Designing a minibinder against a bacterial chemotaxis protein

The target is a chemotaxis protein from a Nitrospinota bacterium, and the sequence used here may be only one domain of it. Chemotaxis proteins help bacteria steer toward or away from chemicals. The binder is a minibinder of 65 residues, built from three helices joined by short loops.

Target sequence: MNRMISPDKLNSPLCSVGLLRGRLSFVMQAIQGRRQDNAAHFRVNPRELDDLLAKAQETFSNLLKASYILQTAMENIRSGEEDAFDIYLEDWAMSQTGEILNSVAGFFRELAAFSCDGLSFSPDLYEDGNQIIRQAMENGELT

Starting binder sequence: MTKREEFDELLDSKEFKDAAKEFFKKFLGDENFSDEFIEEFLKDLFNAALDFYEEIFEIFKEYKK

Predicted complex (target, then binder):
Amino acid sequence: MNRMISPDKLNSPLCSVGLLRGRLSFVMQAIQGRRQDNAAHFRVNPRELDDLLAKAQETFSNLLKASYILQTAMENIRSGEEDAFDIYLEDWAMSQTGEILNSVAGFFRELAAFSCDGLSFSPDLYEDGNQIIRQAMENGELT
Amino acid sequence: MTKREEFDELLDSKEFKDAAKEFFKKFLGDENFSDEFIEEFLKDLFNAALDFYEEIFEIFKEYKK
């Protein structure tokens, strides 16, 4: 049986992406402000600052793409396009979710690399998410 | 224990909170940010990512049923 997902159900993850974009934009603006004004004042290697900014910019770009894909899927579902959500769900579930989670995890790893005393943190939210989906498919829960 | 619960425990840990404060001091020049603001900002950032993941996973599960 083909279950149609209400386009309104995509509003919540679109809102979550908006919150992520807002928080990340704040970090990017703060990094750029410090870089322009007085990088030596913060006792941070300029290369490390550039690397963190590049990671934040990559994550922001992935969130913009996710926002576009979510909006496009909502519009296609509302217009009654057959298979519209299947096409965007497959592209989105396998590529964009993973890339967003990897980007957030990568940013978190960079944050942990600046911790004192070598505190390390290596969350693998993407691999855990893929394992959960894979196990559900093997158990027939997603057939 | 769910992955969300494990991540929430990390976000509440002293080790993460201390790392967050050092991040803001080293990167953002933080005499204008309280410790409470720094902790809340980073919790909100990572909670939004977890919310996004969980919402997408539940939509994917329902769609594929």
């Amino acid at each position: 049986m083909n279950r149609m997902i209400s386009p309104d159900k995509l509003n919540s993850p679109l809102c979550s992406v908006g919150l992520l974009r807002g928080r990340l934009s704040f970090v990017m603006q703060a990094i750029q402000g410090r870089r322009q004004d007085n990088a030596a004042h913060f006792r941070v290697n300029p290369r490390e600052l550039d690397d963190l900014l590049a990671k934040a910019q990559e994550t922001f770009s992935n969130l913009l793409k996710a926002s576009y894909i979510l909006q496009t899927a909502m519009e296609n579902i509302r217009s009654g396009e057959e298979d519209a959500f299947d096409i965007y769900l497959e592209d989105w579930a396998m590529s964009q979710t993973g890339e967003i989670l990897n980007s957030v995890a990568g940013f978190f790893r960079e944050l942990a690399a600046f911790s004192c005393d070598g505190l390390s943190f290596s969350p693998d939210l993407y691999e855990d998410g893929n394992q959960i989906i894979r196990q559900a498919m093997e158990n027939g829960e997603l057939t | 224990m769910t992955k969300r619960e494990e991540f929430d425990e990390l976000l509440d840990s002293k080790e993460f909170k201390d790392a967050a404060k050092e991040f803001f001091k080293k990167f953002l020049g933080d005499e204008n940010f309280s410790d409470e603001f720094i902790e809340e900002f980073l919790k909100d950032l990572f909670n939004a990512a977890l919310d996004f993941y969980e919402e997408i996973f539940e939509i994917f599960k329902e769609y594929k049923k």

The target's site is mostly helical. Much of it is nonpolar, with residues such as L20, F26, V27, L101, F108 and I132 on helices and F121 in a loop. Charged residues sit among these, including the basic R23 and R34 and the acidic E48 and D124. A good partner therefore has to cover a broad greasy surface and also get along with the charges.

The structures and the outcomes below are all computed, not measured: a model predicts each interface and scores it. Whether any of these designs really binds is unknown. For the starting binder, the model finds no placement on the target that it can trust. Each trial changes the best design so far, and a mutation is carried forward only if the result is predicted to improve on it.

Q: Trial 1 makes E22D/I59E in the starting binder. E22 is in helix 2 and keeps its negative charge in a shorter side chain; I59 is in helix 3 and goes from greasy to acidic. How does the pair fare?

A: The pair is computed to be unfavorable, so the starting binder stays the best design so far. Neither version gives a trustworthy placement, so there are no contacts to compare. Putting a charge where isoleucine was may be the costlier change, but the two mutations are not separated.

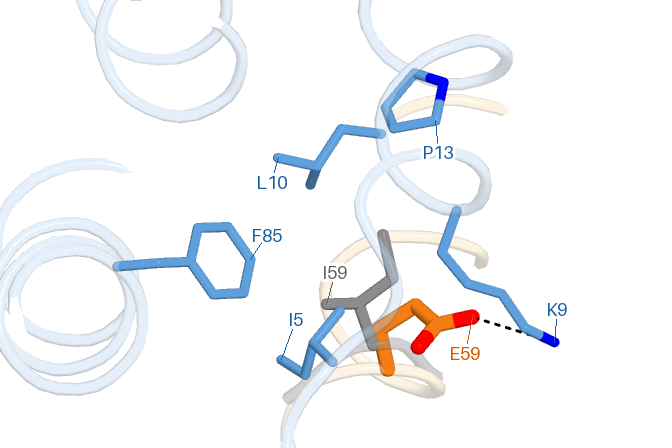
Close-up of I59E in trial 1, with the old side chain in gray, the new one in orange and target residues I5, K9, L10, P13 and F85 in blue. Each close-up shows one of several predicted models, with close polar atoms joined by dashes; the discussion ignores those that don't recur across predictions.

Q: Trial 2 makes F41L, near the start of helix 3. The side chain stays nonpolar but loses its aromatic ring. Is leucine enough here?

A: F41L is a poorer predicted binder than the starting design, and phenylalanine stays. The model is unsure of the placement both before and after, so the contacts cannot say why. The loss of aromatic surface is a possible reason and no more than that.

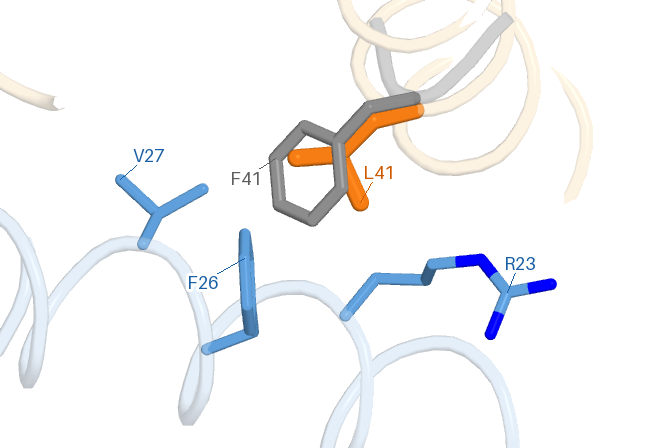
Close-up of F41L in trial 2, with target residues R23, F26 and V27.

Q: Trial 3 makes F52S, in the middle of helix 3. A large aromatic side chain becomes a small polar one. What does the model make of it?

A: The mutation is expected to hurt, and the starting binder is kept once more. Again there is no reliable placement on either side of the change, so no lost contact can be named. Serine offers far less nonpolar surface than phenylalanine, which probably matters against so greasy a target.

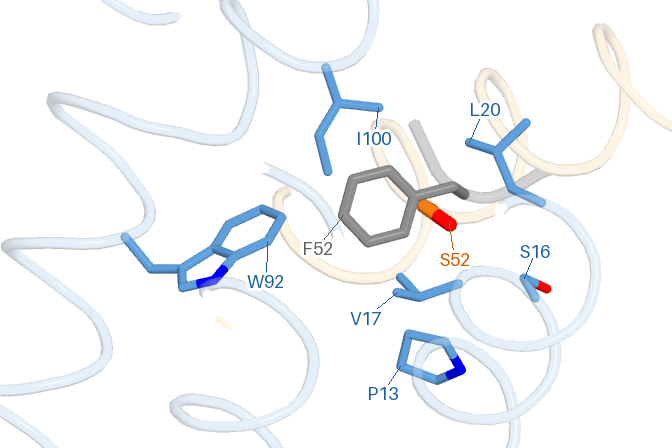
Close-up of F52S in trial 3, with target residues P13, S16, V17, L20, W92 and I100.

Q: Trial 4 makes D30L/L42M. D30 is in the loop after helix 2 and swaps its charge for a greasy side chain; L42 is in helix 3 and becomes another flexible nonpolar residue. What happens?

A: This is a far better predicted binder, and it becomes the best design so far, with both mutations carried forward. The binder now has a modelled placement in which L30 lies against the target's F26, while M42 holds no lasting contact. It seems likely that a nonpolar residue suits F26 better than an acid does, though the pair was tested only together.

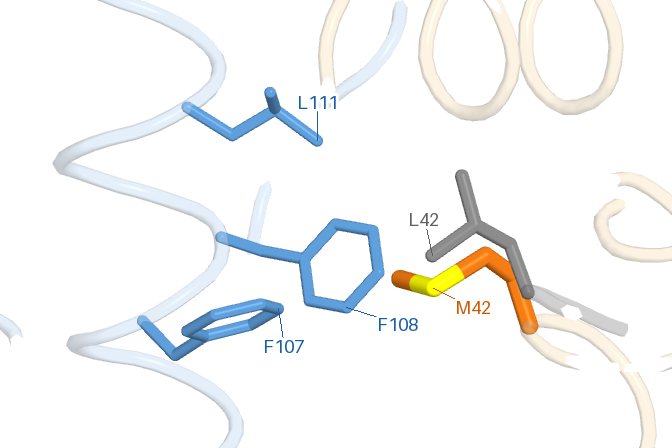
Close-up of L42M in trial 4, with target residues F107, F108 and L111.

Q: Trial 5 makes F24Y, in helix 2. The ring stays and gains a polar hydroxyl group. Does that small addition matter?

A: It is computed to be strongly unfavorable, and F24 stays. In the best design so far, F24 rests against the target's F26; with Y24 the model no longer has a placement it trusts. The likely reason is that the added hydroxyl is unwelcome in nonpolar surroundings.

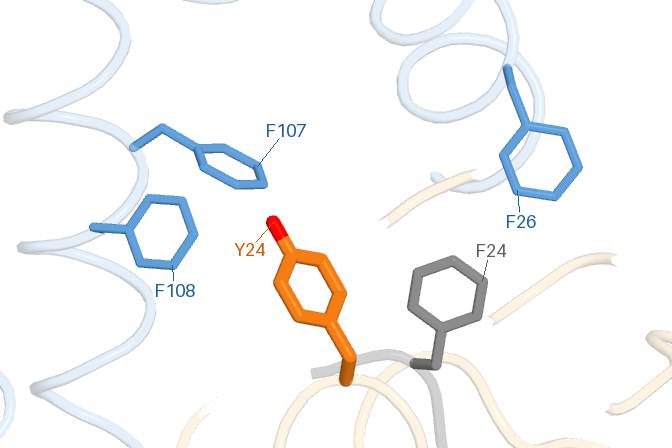
Close-up of F24Y in trial 5, with the variant laid onto the earlier design's pose and target residues F26, F107 and F108 shown.

Q: Trial 6 makes Y63D, close to the end of helix 3. A large aromatic residue gives way to a short acidic one. Can the position take a charge?

A: Y63D is a much poorer predicted binder, and the best design so far is unchanged. Y63 touches the target's I5, and with D63 no dependable placement remains. A short, charged side chain is presumably a weak match for isoleucine.

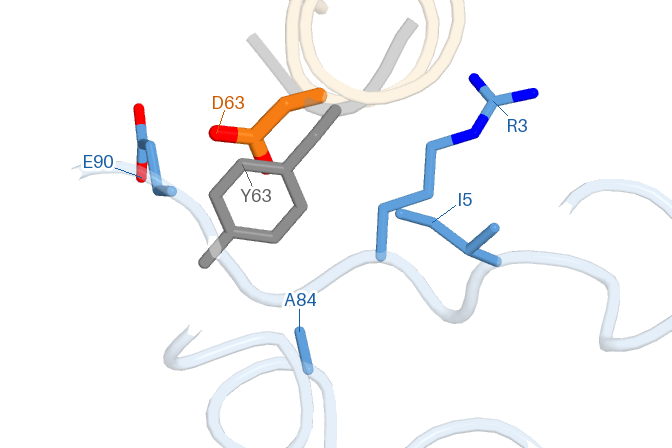
Close-up of Y63D in trial 6, with the variant laid onto the earlier design's pose and target residues R3, I5, A84 and E90 shown.

Q: Trial 7 makes E15M/A49P. E15, at the start of helix 2, trades its charge for a nonpolar side chain, and A49, within helix 3, becomes proline. How does the model judge them?

A: Together they are expected to hurt badly, and neither is kept. Beforehand E15 sits against the target's L119 and A49 against its L20; afterward the predicted placement is lost. Proline tends to disrupt helices, so A49P is the likelier culprit, but the trial cannot prove it.

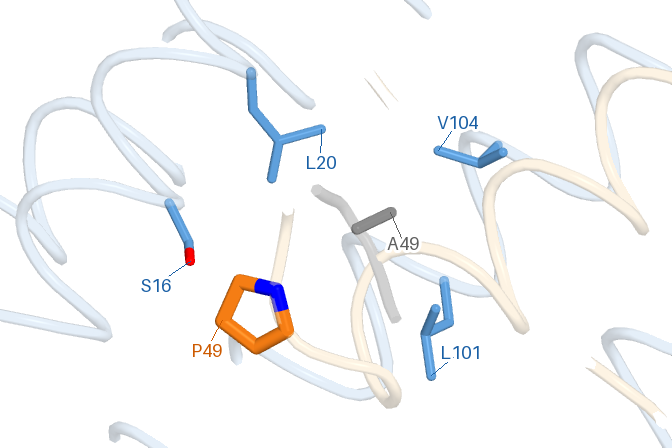
Close-up of A49P in trial 7, with the variant laid onto the earlier design's pose and target residues S16, L20, L101 and V104 shown.

Q: Trial 8 makes L28V/E55A. L28, at the end of helix 2, becomes a slightly smaller nonpolar residue, while E55, in helix 3, loses its charge and most of its length. Is the trimming tolerated?

A: The model computes the pair to be unfavorable, so L28 and E55 both remain. L28 had lain against A30 and I31 of the target, and E55 had hydrogen-bonded to S12 and S16 while also touching P13. None of this survives with confidence. Alanine cannot make the side-chain hydrogen bonds of E55, which may be part of the cost; the share due to L28V is unknown.

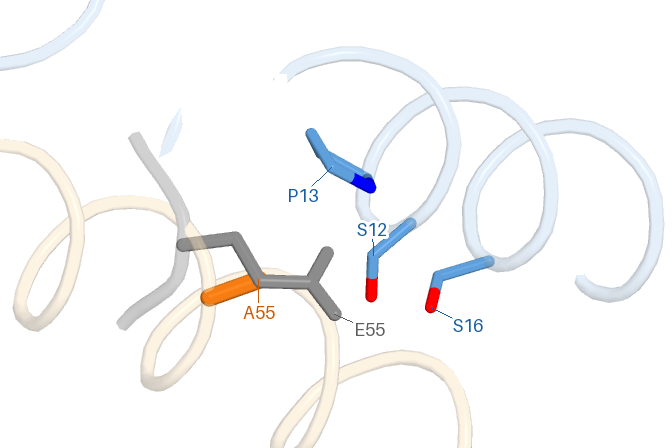
Close-up of E55A in trial 8, with target residues S12, P13 and S16.

Q: Trial 9 makes L45Y, in helix 3. A mid-sized greasy side chain becomes a longer aromatic one with a hydroxyl. Does the extra reach pay?

A: L45Y is predicted to bind about as well as the best design so far, so it is not carried forward. L45 touches R23 of the target; Y45 keeps that and adds L20 and F107. Elsewhere L28 gains V27 and the backbone of F41 gains a hydrogen bond to R23, but F7 loses Y126. The gains and the loss may roughly offset each other.

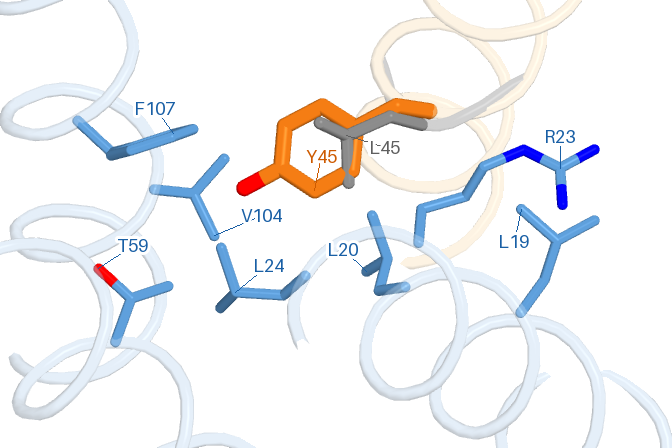
Close-up of L45Y in trial 9, with target residues L19, L20, R23, L24, T59, V104 and F107.

Q: Trial 10 makes K64A, at the very end of helix 3. A long, positively charged side chain shrinks to a small nonpolar one. What is the effect?

A: This is a far better predicted binder, and K64A joins the best design so far. K64 had only a glancing contact with the target's E90, whereas A64 settles against M137. The small nonpolar residue probably suits methionine better. Contacts also shift along helix 3: F52 gains L101, Y53 gains I132 and I56 gains T97, while I56 gives up P13 and F57 gives up I133. F7, in helix 1, loses Y126.

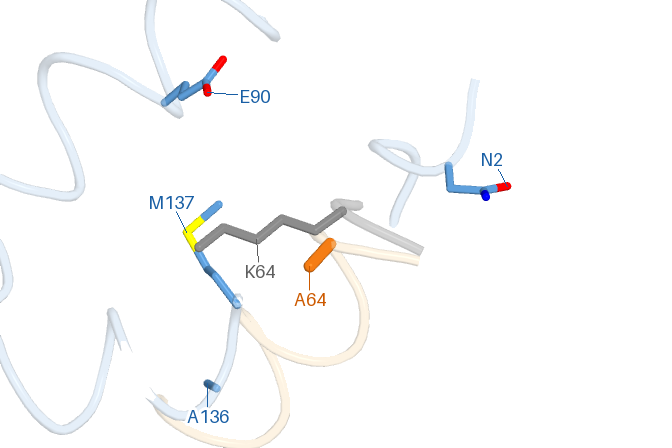
Close-up of K64A in trial 10, with target residues N2, E90, A136 and M137.

Q: Trial 11 makes L45F/Y53K, both in helix 3. L45 becomes aromatic, and Y53 trades its ring for a flexible, positively charged side chain. Do they work together?

A: The pair is computed to be strongly unfavorable, and the best design so far stands. L45 had touched R23 and F108 of the target. Y53 had made a side-chain hydrogen bond to the backbone of L101 and lain against L101, V104, Y126 and I132. With both mutations the model finds no placement it can rely on, and this trial alone cannot say which is to blame.

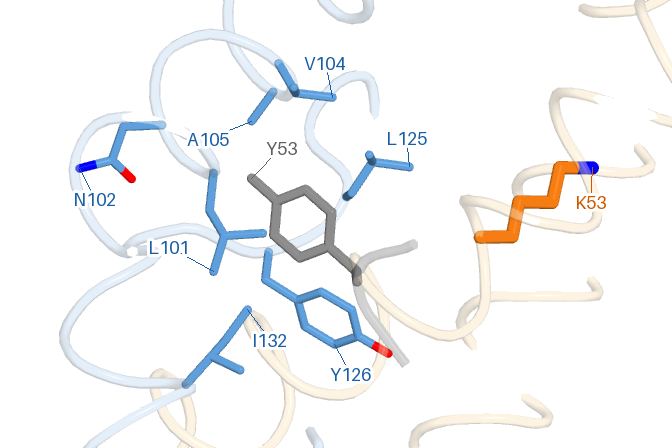
Close-up of Y53K in trial 11, with the variant laid onto the earlier design's pose and target residues L101, N102, V104, A105, L125, Y126 and I132 shown.

Q: Trial 12 makes K61F, near the end of helix 3. A charged, flexible side chain becomes a large aromatic one. Does more greasy surface help here?

A: K61F is expected to hurt a great deal, so lysine stays. K61 only grazes the target's A136, and F61 finds no lasting partner at all. Elsewhere F23 gains S115 and Y53 loses I132. These modest shifts do not really explain so large a drop.

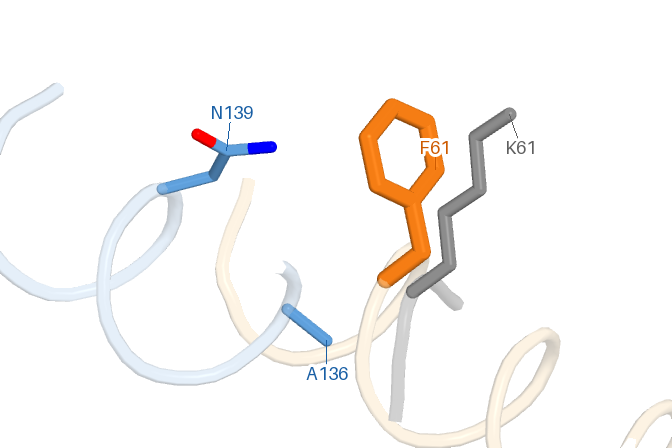
Close-up of K61F in trial 12, with target residues A136 and N139.

Q: Trial 13 makes Y53K by itself, in helix 3. How does lysine do here without a second mutation?

A: It is a better predicted binder, and Y53K is carried forward. The tyrosine's contacts with L101, V104 and Y126 go, but K53 keeps I132, touches D124 and hydrogen-bonds to its backbone, and forms a salt bridge with E127. Positive lysine beside two acidic target residues is the likely advantage. In helix 1, K3 gains a salt bridge with D124 and L11 gains F121; in helix 2, A19 gains G118. Y63 loses E90. Since Y53K does well alone, the failure in trial 11 points to L45F, or to the combination.

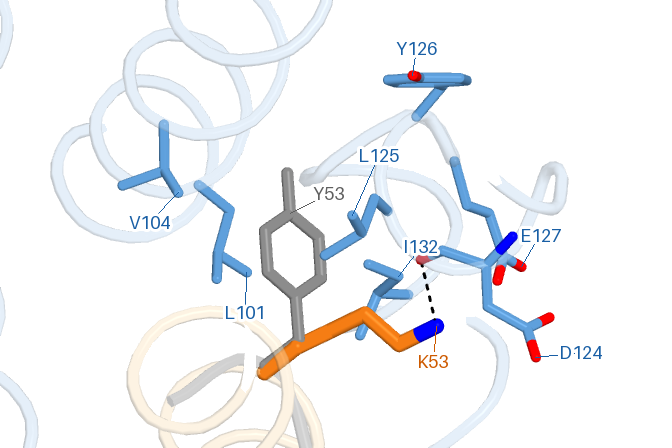
Close-up of Y53K in trial 13, with target residues L101, V104, D124, L125, Y126, E127 and I132.

Q: Trial 14 makes F24Y/F33E. F24, in helix 2, gains a hydroxyl, and F33, in the loop before helix 3, becomes acidic. What does the model predict?

A: The pair is a much poorer predicted binder, and both phenylalanines stay. Each of them rests against the target's F26, and the variant has no placement to trust. F24Y alone was already strongly unfavorable in trial 5, so it could account for much of this, and the effect of F33E remains unknown.

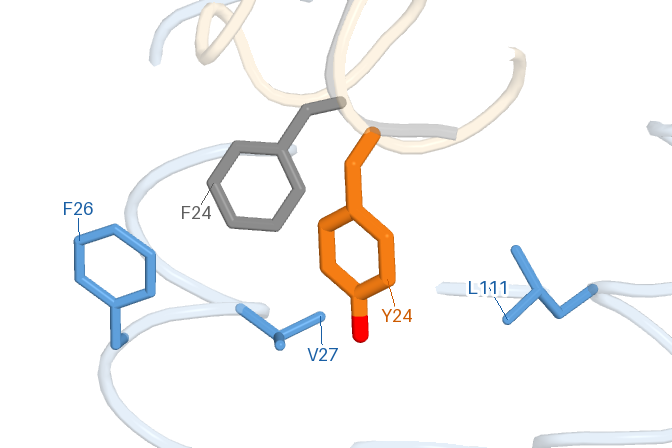
Close-up of F24Y in trial 14, with target residues F26, V27 and L111.

Q: Trial 15 makes F23V/A48L. F23, in helix 2, becomes a smaller nonpolar residue, while A48, in helix 3, becomes a larger one. Does moving the bulk work?

A: It is computed to be strongly unfavorable, and neither mutation is kept. F23 had covered L52, L111 and L119 of the target, and A48 had fitted against L19 and L20; the variant leaves no dependable placement. Either the lost ring or the added bulk could be responsible, and the trial does not separate them.

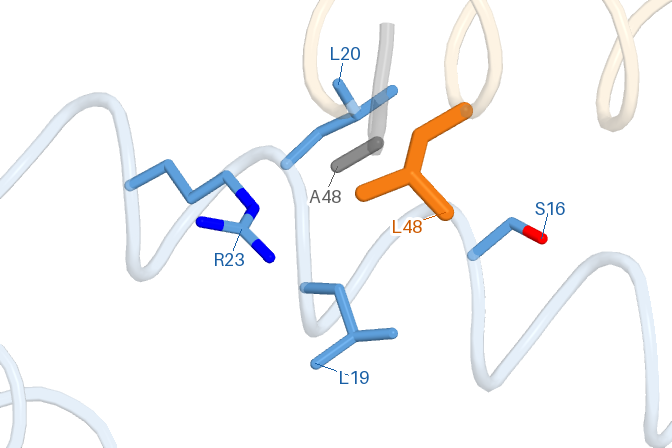
Close-up of A48L in trial 15, with target residues S16, L19, L20 and R23.

Q: Trial 16 makes F33Y, in the loop before helix 3. The ring stays and a hydroxyl is added. Does this position mind?

A: Hardly: the prediction is about level with the best design so far, which therefore stays as it is. Both F33 and Y33 lie against the target's F26. The aromatic ring is probably what counts here, with the hydroxyl adding little either way.

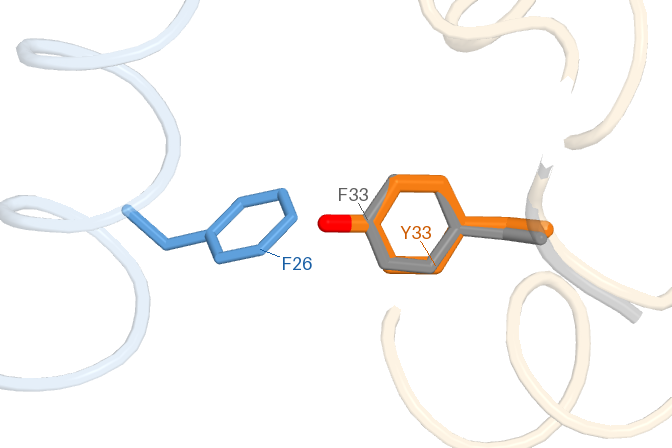
Close-up of F33Y in trial 16, with target residue F26.

Q: Trial 17 makes L11M/G29W. L11, in helix 1, becomes a more flexible nonpolar residue, and G29, in the loop after helix 2, goes from no side chain to the largest one. What comes of it?

A: The two together are expected to hurt badly, so both are dropped. W29 does win contacts with R34, D37 and H41 of the target, where G29 barely met R34, and K53 gains L101. However, M11 loses its hold on F121, A19 loses G118, and F27 loses E48 and L52. The new contacts evidently do not make up for the losses, perhaps because so bulky a residue disturbs its neighbors.

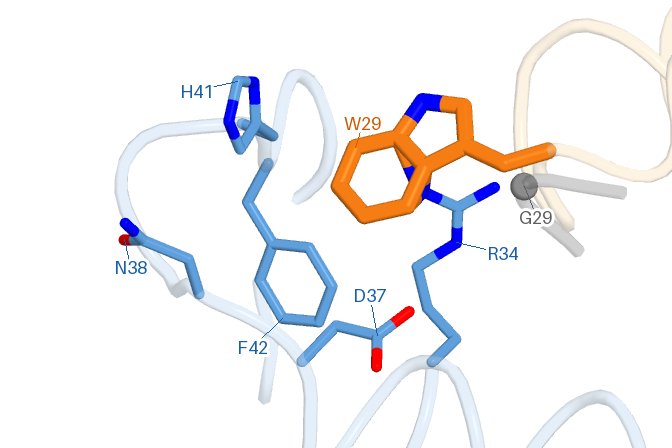
Close-up of G29W in trial 17, with target residues R34, D37, N38, H41 and F42.

Q: Trial 18 makes F33W, in the same loop position as trial 16. The aromatic side chain is now larger. Is bigger better?

A: F33W is a far poorer predicted binder, and F33 remains. W33 still touches the target's F26, but the whole binder shifts. F16, F23 and F27 pick up A112, F114 and R34 respectively, while F7, L11 and F16 all let go of F121. The extra size is the probable cause, as tyrosine was tolerated in the same place.

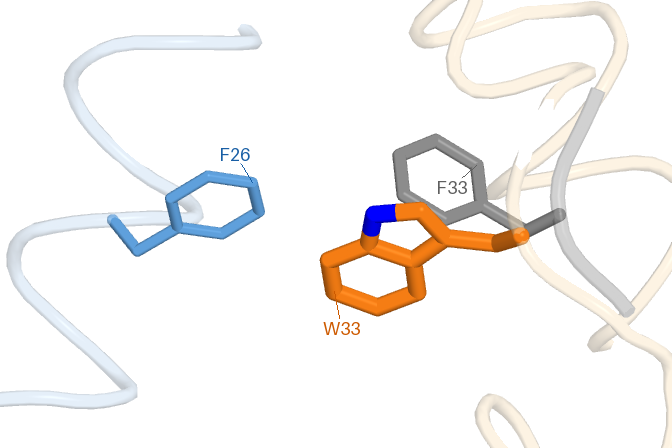
Close-up of F33W in trial 18, with target residue F26.

Q: Trial 19 makes L28D, at the end of helix 2. A greasy side chain becomes a short acidic one. Can the position accept it?

A: The mutation is computed to be strongly unfavorable, and leucine stays. L28 sits against the target's A30, and with D28 no reliable placement is left. A charge is presumably a poor substitute for a nonpolar side chain beside alanine.

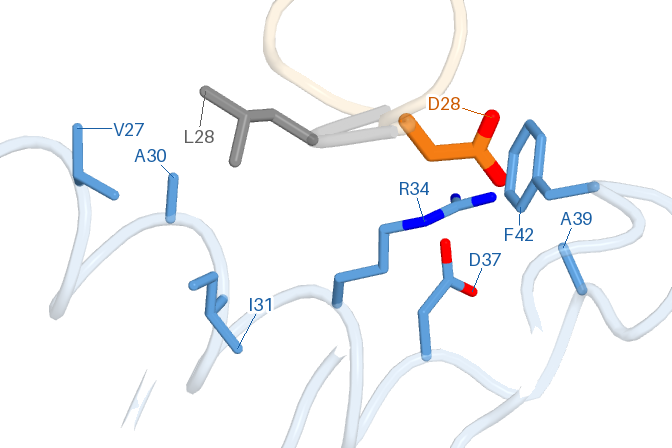
Close-up of L28D in trial 19, with the variant laid onto the earlier design's pose and target residues V27, A30, I31, R34, D37, A39 and F42 shown.

The best design overall is the one from trial 13, which carries D30L, L42M, K64A and Y53K. It is a far better predicted binder than the starting design, and the model is confident of its interface.

Final binder sequence: MTKREEFDELLDSKEFKDAAKEFFKKFLGLENFSDEFIEEFMKDLFNAALDFKEEIFEIFKEYAK

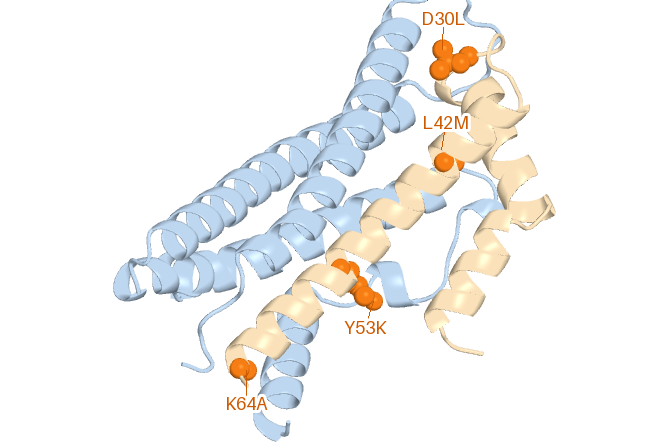
The whole final complex, with the target in pale blue, the binder in pale orange and the side chains that differ from the start as orange spheres.

What does this target want from a binder? The predictions favor, first, a nonpolar cluster around the target's F26, built from the binder's F24, L30, F33 and F41. Position 24 is strict, since tyrosine fails there even alone. Position 33 takes phenylalanine or tyrosine but not tryptophan. Nearby, L28 should stay greasy: aspartate is strongly unfavorable, and valine also did poorly, though only alongside E55A.

Second, the predictions favor broad nonpolar cover from all three helices. F7, L10, L11, F16 and F46 gather on the target's F121, F23 covers L52, L111 and L119, and F52 reaches P13, V17, I100 and L101. Small residues have their place too: A48 and A49 fit closely against the target, and A64 meets M137 and G140. Most of these positions were never tested alone, so their importance is read mainly from the contacts.

Third, charge helps where it has a partner. K53 answers D124 and E127, K3 pairs with D124, and D44 pairs with R23. E55 hydrogen-bonds to S16, although its value was tested only together with L28V.

The things to avoid follow from this. Acids are predicted to do badly in place of greasy or aromatic residues, most clearly at positions 28 and 63. Added bulk is risky: F33W and K61F both fail alone, and G29W and A48L fail in pairs. Proline within helix 3 looks unwise, though it too was tried only in a pair. At position 45, leucine and tyrosine are predicted to be about equal, while phenylalanine is suspect. Finally, new contacts are no guarantee of a better prediction, as the tryptophan at position 29 shows.